# Editing a minibinder against a Staphylococcus aureus acetyltransferase

The target was ribosomal-protein-L7p-serine acetyltransferase from Staphylococcus aureus.

Target sequence: MFGMKVNGQITLKILEAHDTEALFNLVNRSRNSLREWLPWVDAAEQPSDTRAFIKRGLLQFADGNGFQCGIWYEGTLVGVIGLHEINHMHRKTSLGYYLDKQFEGHGIMTQAVEAFDKVLLR

Starting minibinder: DDFEVNLSDEEIRAMTPGQRISIFIFLRILARHAPPRQRRRLRRAARRVLRDLPDSFLAEVRFLGGGEIEFV

The two are predicted to dock like this:
């Protein structure tokens, strides 16, 4: 499955069904922050809800409409990064990401994720 | 240097054109903001992802501001 080692501590990889519990744990500790990025997060009350999100991302990828990666810091899921649904009619898409606030400011994704913040602020 | 894009030629060949275009767009977005050495590796990976596709699937990425991307 597509993935990328950013450095010795940080890995990006497409979220799969076996990542359901890790994503649920991220949601539980980060709801307020995730709400701004993932509006459905308040409806994610059980692991089956995060499994549904992962399934939608895999179907999105199978359909050629983008995908969703987990951001892993030393084996812990600390964020999500991916393409919003690709609009093939207008040939447009955008990148979205979330990083757990406990890991912000630690340089975890300084060159990969914080660079995206600069783009998003323009 | 621990930077690595995990994508084999076998995995690429197993993908549909749409899946490969999705990965291409993602790698090009990351490359725009990467340091020069990582940028070169990301752009090389992006070219490799599209290498065997007909020219009708060639894509260029333009950054429109506000995080929005157009591809042509």
């Amino acid at each position: 499955m597509f993935g990328m080692k950013v450095n010795g501590q940080i890995t990006l990889k497409i979220l799969e069904a076996h990542d359901t519990e890790a994503l649920f744990n991220l949601v539980n500790r980060s709801r307020n922050s995730l709400r701004e990025w993932l509006p459905w997060v308040d409806a994610a009350e059980q692991p089956s809800d995060t499994r549904a999100f992962i399934k939608r991302g895999l179907l999105q990828f199978a359909d050629g409409n983008g995908f969703q990666c987990g951001i892993w810091y030393e084996g812990t899921l600390v964020g999500v990064i991916g393409l919003h649904e690709i609009n093939h009619m207008h040939r447009k898409t955008s990148l979205g990401y979330y990083l757990d606030k406990q890991f912000e400011g630690h340089g975890i994704m300084t060159q990969a994720v914080e660079a995206f913040d600069k783009v998003l602020l323009r | 240097d621990d930077f690595e894009v995990n994508l084999s030629d076998e995995e690429i060949r197993a993908m549909t054109p749409g899946q490969r275009i999705s990965i291409f767009i993602f790698l090009r977005i990351l490359a725009r903001h990467a340091p020069p050495r990582q940028r070169r590796r990301l752009r090389r990976a992006a070219r490799r992802v599209l290498r065997d596709l007909p020219d009708s699937f060639l894509a260029e990425v333009r950054f429109l501001g506000g995080g929005e991307i157009e591809f042509v």

All structures and binding changes here were computed predictions, and none was checked by experiment.

1. D2N/E11D/F63R/G67I ranked higher than the starting design. The binder's loop residue G67 had only grazed the target, whereas I67 lay against the target's R91, K92 and T93. R63 hydrogen-bonded to the backbone of target H88, where F63 had made no lasting contact. N2 traded a hydrogen bond to target G8 for contact with K5, and D11 kept the bond to target M1. The whole pose shifted too, so no single edit could take the credit. This candidate became the baseline.

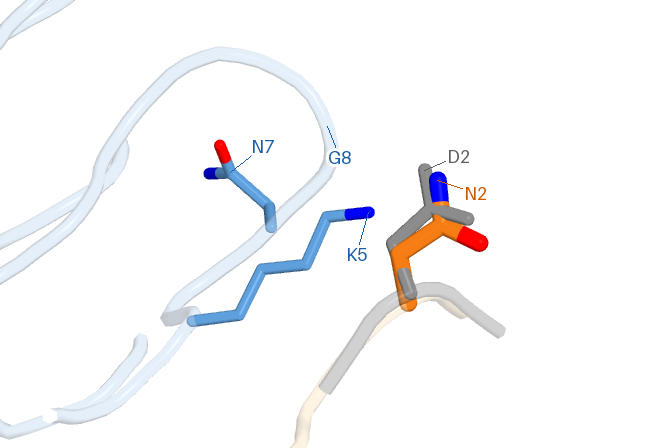
D2N is shown with the old side chain in gray, the new one in orange, and target residues K5, N7 and G8 in blue. Dashes in these pictures mark polar contacts in a single prediction; only those that persist from model to model count as bonds in the text.

2. F26K/H33Q was strongly disfavored by the calculation, and the binder could no longer be placed reliably. In the baseline, its F26 sat among the target's F2, F67, I81, L83 and L95, while H33 touched target V119. Burying a charged lysine in that greasy patch was the likeliest problem, though the edits were not tested separately.

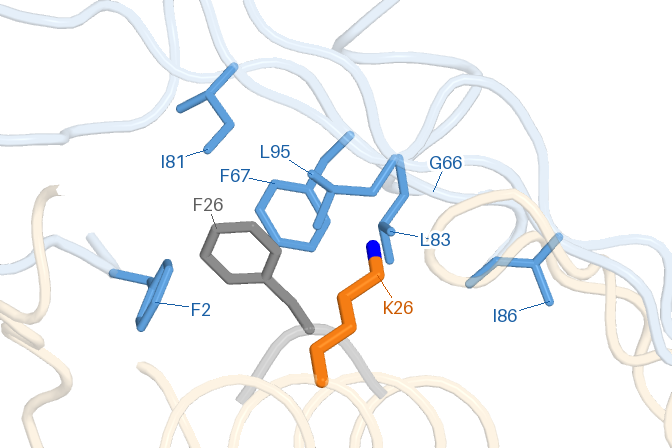
F26K is overlaid on the baseline's pose, among target residues including F2, F67, L83 and L95.

3. With I69S/V72Y, computed binding went down sharply. Both edits lay in the binder's last strand. I69 had rested on target T93, which the small, polar serine hardly reached. Y72 kept the backbone hydrogen bond to target L95 and added contacts with H84 and S94. The lost packing may have outweighed those additions, or the tyrosine may have carried its own cost.

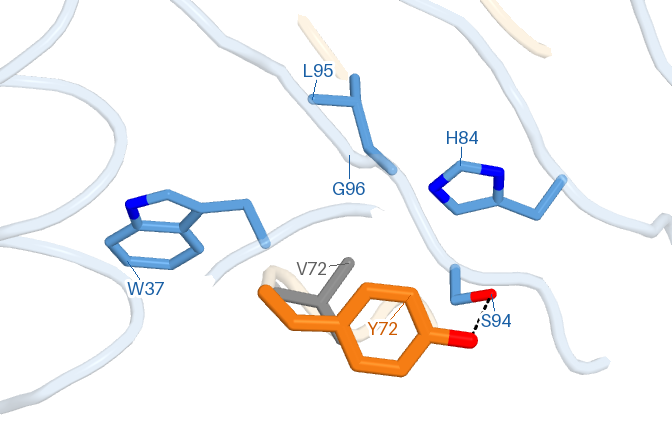
V72Y appears beside target W37, H84, S94, L95 and G96.

4. V5T/I25W was much less likely to bind, by the model, and gave no dependable bound structure. The binder's V5 had been only marginally in contact, but I25, on its second helix, had fitted against target L83 and I86. Tryptophan, though also hydrophobic, was plausibly too bulky for that space.

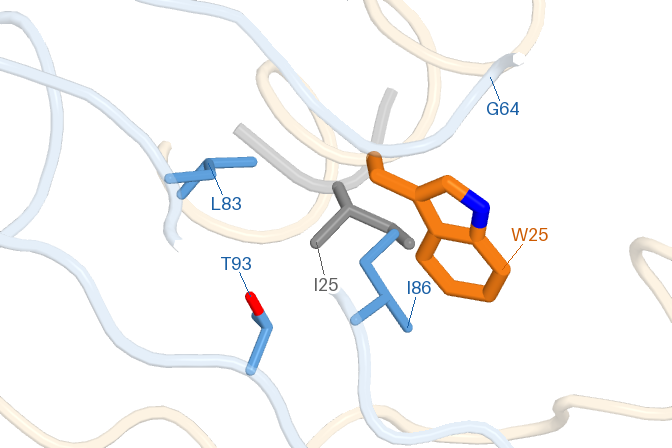
I25W is drawn with target G64, L83, I86 and T93.

5. G18T/H33Q/L42M/I67D ranked far lower, with its placement uncertain. Aspartate put a short, charged group where the binder's I67 had covered the target strand from R91 to T93. Threonine added bulk at G18, which had passed close to target G64. Either could have hurt, as could losing H33's contact with target V119.

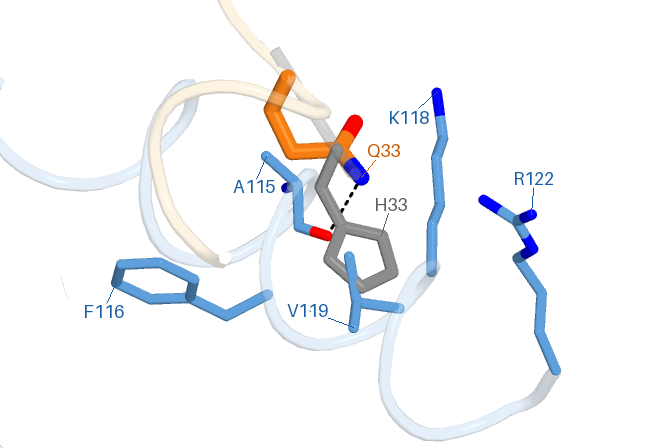
H33Q is shown near target A115, F116, K118, V119 and R122.

6. L42M/R63N was predicted to be tolerated, ranking about level with the baseline, which was kept. M42 touched target M4 as leucine had. N63 lost the hydrogen bonds to target H88 and R91, but also removed a positive charge from beside R91. Those effects may have offset each other, since a hydrogen bond can be worth little when it brings like charges together.

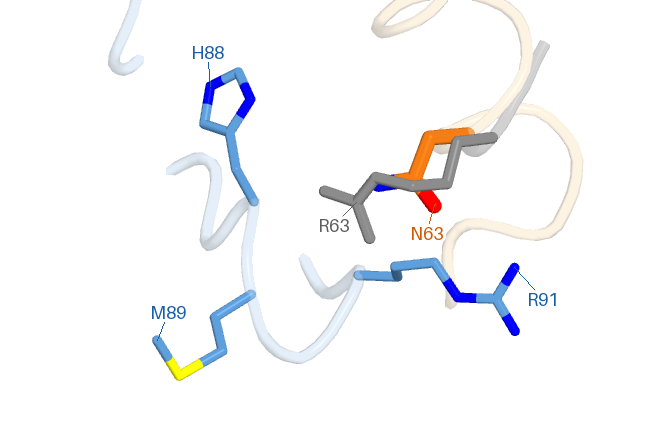
R63N appears with target H88, M89 and R91.

7. I29L/I67V/E68A/I69M was predicted to be very damaging. L29 still touched target L95, but V67 reached only target R91, and neither A68 nor M69 held a steady contact. Backbone hydrogen bonds from binder positions 68 and 70 to target T93 also vanished. Side-chain changes had apparently loosened the pairing of the two strands, even though that pairing ran through the backbone.

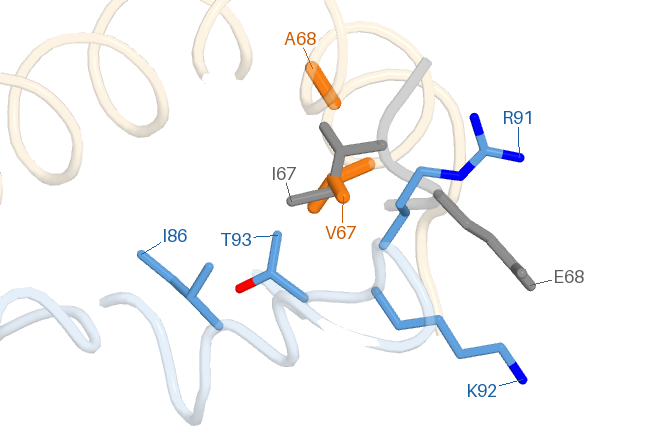
I67V and E68A are drawn alongside target I86, R91, K92 and T93.

8. N6L/Q38R was favored by the calculation and became the baseline. L6, in the binder's first strand, preserved the backbone pairing and contact with target G3. On the third helix, Q38 had lacked a stable partner, whereas the longer arginine hydrogen-bonded to the backbones of target V6 and Q111. Contacts along the target's helix around A115 and F116 also rearranged. The arginine's reach offered one explanation, but leucine might have helped by favoring a strand shape.

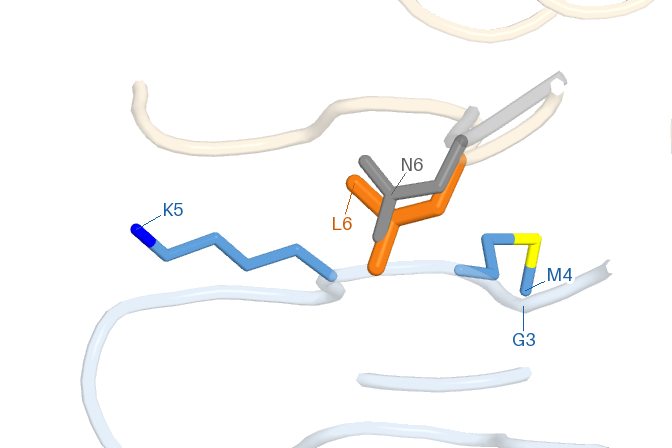
N6L is shown next to target G3, M4 and K5.

9. E4N/S22D/F26L/L30K sent computed binding far down and left no trustworthy pose. The binder's S22 had hydrogen-bonded to the backbones of target G64 and G66, F26 had filled the hydrophobic patch, and L30 had touched target M4 and V113. Adding charges to this snug, largely nonpolar surface while removing its aromatic ring probably spoiled the fit.

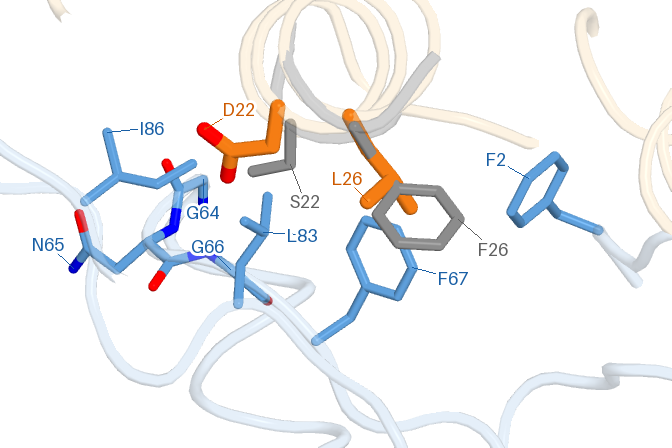
S22D and F26L are overlaid on the baseline's pose, near target F2, G64, G66, F67 and L83.

10. R63S/V72Y ranked lower. S63 retained its backbone's hydrogen bond to target R91 but lost the packing there and the bond to H88. Y72 spread across target W37, H84, S94 and G96, of which valine had touched only H84. As in candidate 3, a wider footprint for tyrosine came without a net gain, although again it had a companion edit.

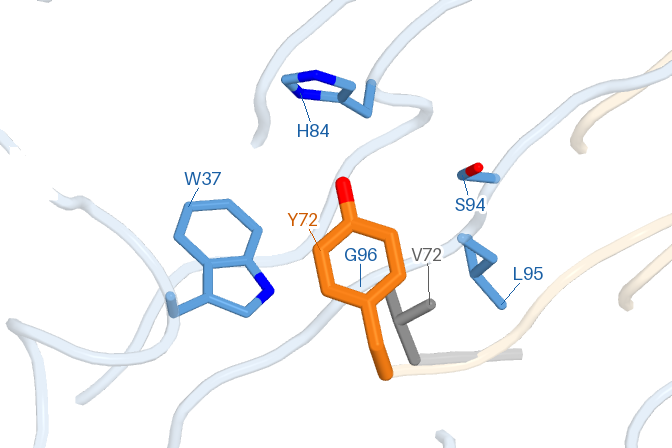
V72Y is pictured among target W37, H84, S94, L95 and G96.

11. The calculation heavily disfavored F3H/L6Y/Q19I/I69F and found no convincing placement for it. The binder's F3 had lain against target M4 and V6, Q19 against F61 and A62, and I69 against T93. A more polar ring at position 3 or a bulky one at 69 could have been responsible, but too much changed to tell.

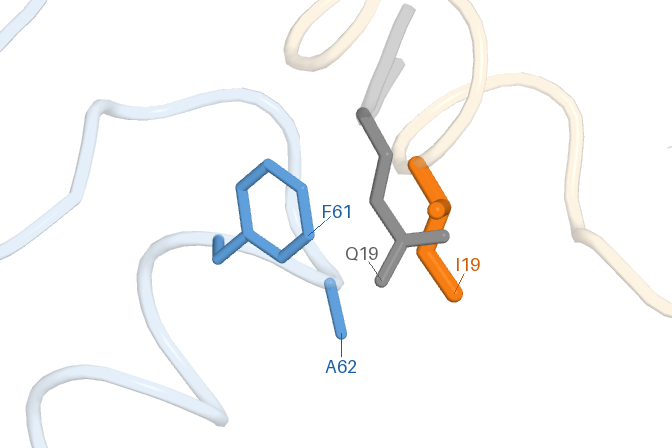
Q19I appears beside target F61 and A62.

12. T16N/I69V was predicted to be advantageous, and both edits joined the baseline. T16, in a binder loop, had only brushed target A62, while asparagine hydrogen-bonded to its backbone. Neighboring M15 also gained contact with target F61. V69 stayed against target T93. Like isoleucine, valine is branched near the backbone and suits strands, so it may have preserved that pairing while the loop gained a foothold.

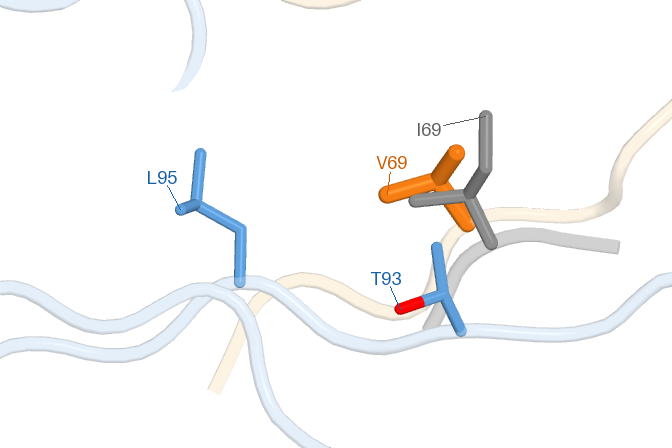
I69V is drawn with target T93 and L95.

13. R38F/E70R left computed binding about unchanged and was not carried forward. F38 exchanged arginine's hydrogen bonds for contact with target A115, perhaps an even trade. Despite its reversed charge, R70 kept the backbone bonds to target T93 and L95 and the contact with S94. That suggested position 70 contributed mainly through its backbone.

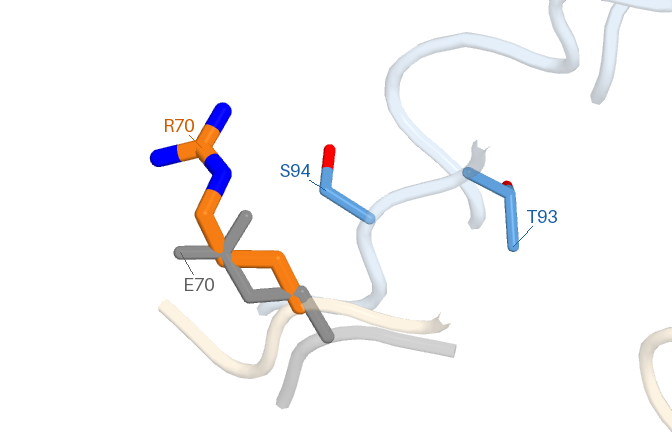
E70R is shown alongside target T93 and S94.

14. By the model, F26Y/I29D was far less likely to bind, and its pose was unresolved. Tyrosine added a hydroxyl where the binder's F26 met target F2, F67, L83 and L95. Aspartate placed a charge at the rim of the same patch, which I29 had lightly touched. Both groups are costly to pull out of water without a polar partner, so either might have been to blame.

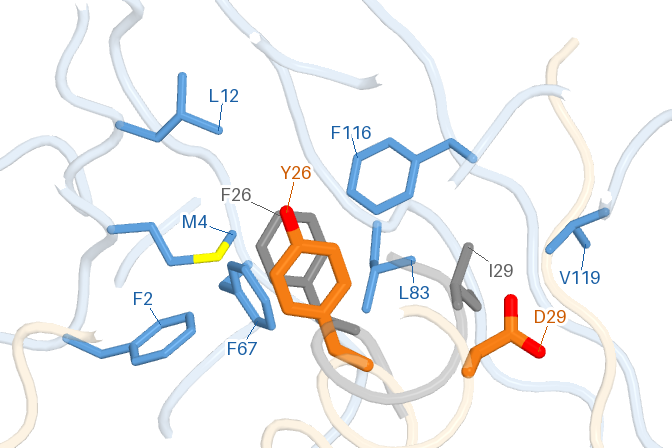
F26Y and I29D appear among target residues including F2, F67, L83 and F116.

15. R38K/E60I/V69Q/F71A ranked much lower. K38 lost the hydrogen bonds to target V6 and Q111, and I60 lost the one to target H88. Alanine gave up all of F71's contact with target L95, A115 and F116. Q69 bonded to the backbone of target L120 instead of resting on T93, which evidently did not make up for the losses.

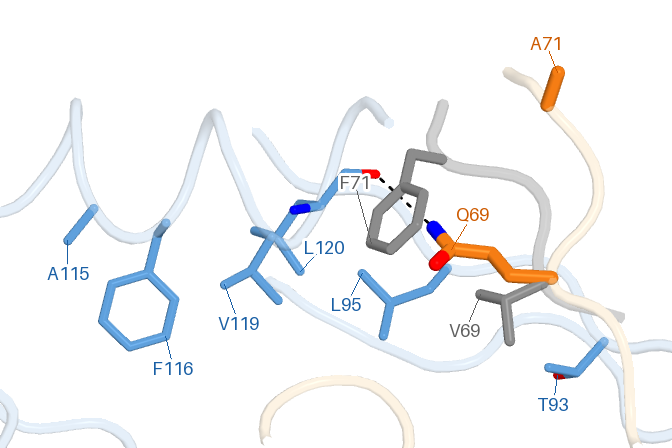
V69Q and F71A are drawn with target T93, L95, A115, F116, V119 and L120.

16. D11E/A34F was neither favored nor disfavored by the calculation, so the baseline stood. E11 engaged target M1 just as aspartate had. F34 found target A112 and V113, but the binder lost contacts elsewhere, including R38's bond to target Q111. The ring seemed to redistribute contacts more than add to them.

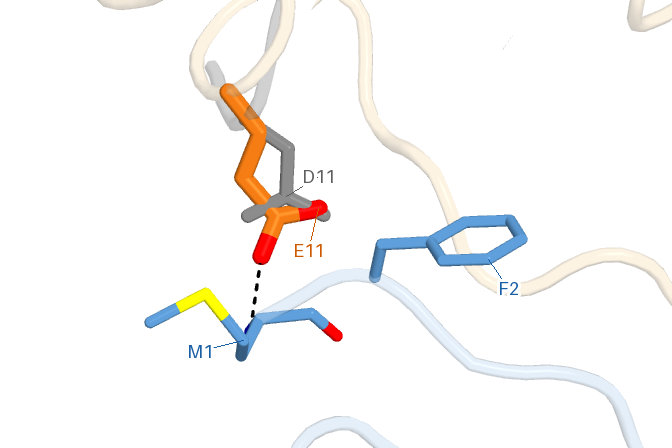
D11E is pictured next to target M1 and F2.

17. S22T/L42K/L64D/V69L was predicted to be severely damaging, and no reliable complex emerged. Threonine added a methyl group where the binder's S22 nestled by target F61, G64, G66 and F67. Aspartate replaced a leucine that had leaned on target H88 and R91, and lysine brought a charge near target M4. Crowding and lost hydrophobic contact were both plausible, but the cause could not be isolated.

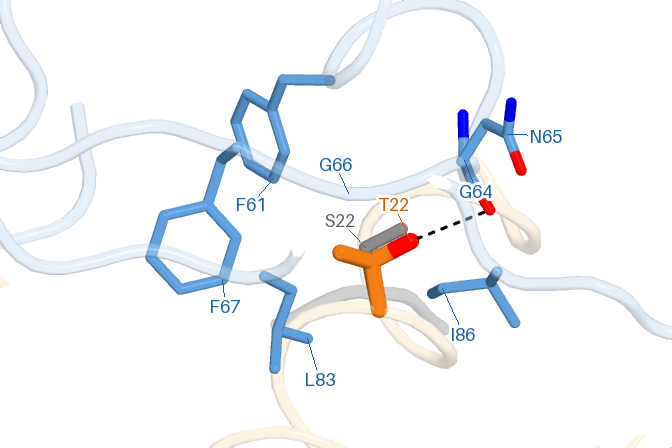
S22T is shown among target residues including F61, G64, G66 and F67.

The best design was candidate 12, which carried D2N/N6L/E11D/T16N/Q38R/F63R/G67I/I69V. It ranked far higher than the start, and its interface was predicted with confidence.

Final sequence: DNFEVLLSDEDIRAMNPGQRISIFIFLRILARHAPPRRRRRLRRAARRVLRDLPDSFLAEVRRLGGIEVEFV

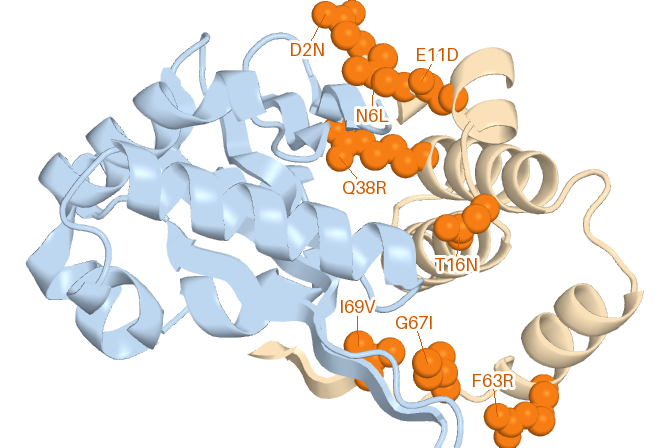
The final complex is shown with the target in pale blue, the binder in pale orange, and side chains that differ from the start as orange spheres.

The predictions favored a binder that laid a hydrophobic helix face, made of I23, I25, F26, L27 and L30, over the target's F2, M4, F61, F67, L83 and L95. Phenylalanine at binder position 26 and a small hydrogen-bonding serine at 22 suited that surface. Candidates with a charge at 22, 26, 29 or 30, or tryptophan at 25, ranked far lower, though each carried other edits.

They also favored backbone pairing on either side, from binder E4 and L6 to target K5 and G3, and from binder E68, E70 and V72 to target R91, T93 and L95. The best arrangement had isoleucine at binder position 67, valine at 69 (isoleucine also served) and phenylalanine at 71. Candidates with other residues at 69, or tyrosine at 72, were disfavored, while position 70 tolerated either charge.

Around the edges, higher-ranking candidates added side chains that hydrogen-bonded to the target's backbone, namely the binder's N16, R38 and R63, although both arginines appeared replaceable. Overall, the predictions favored adding such contacts at the rim while keeping the strands paired and the core free of new charge or excess bulk.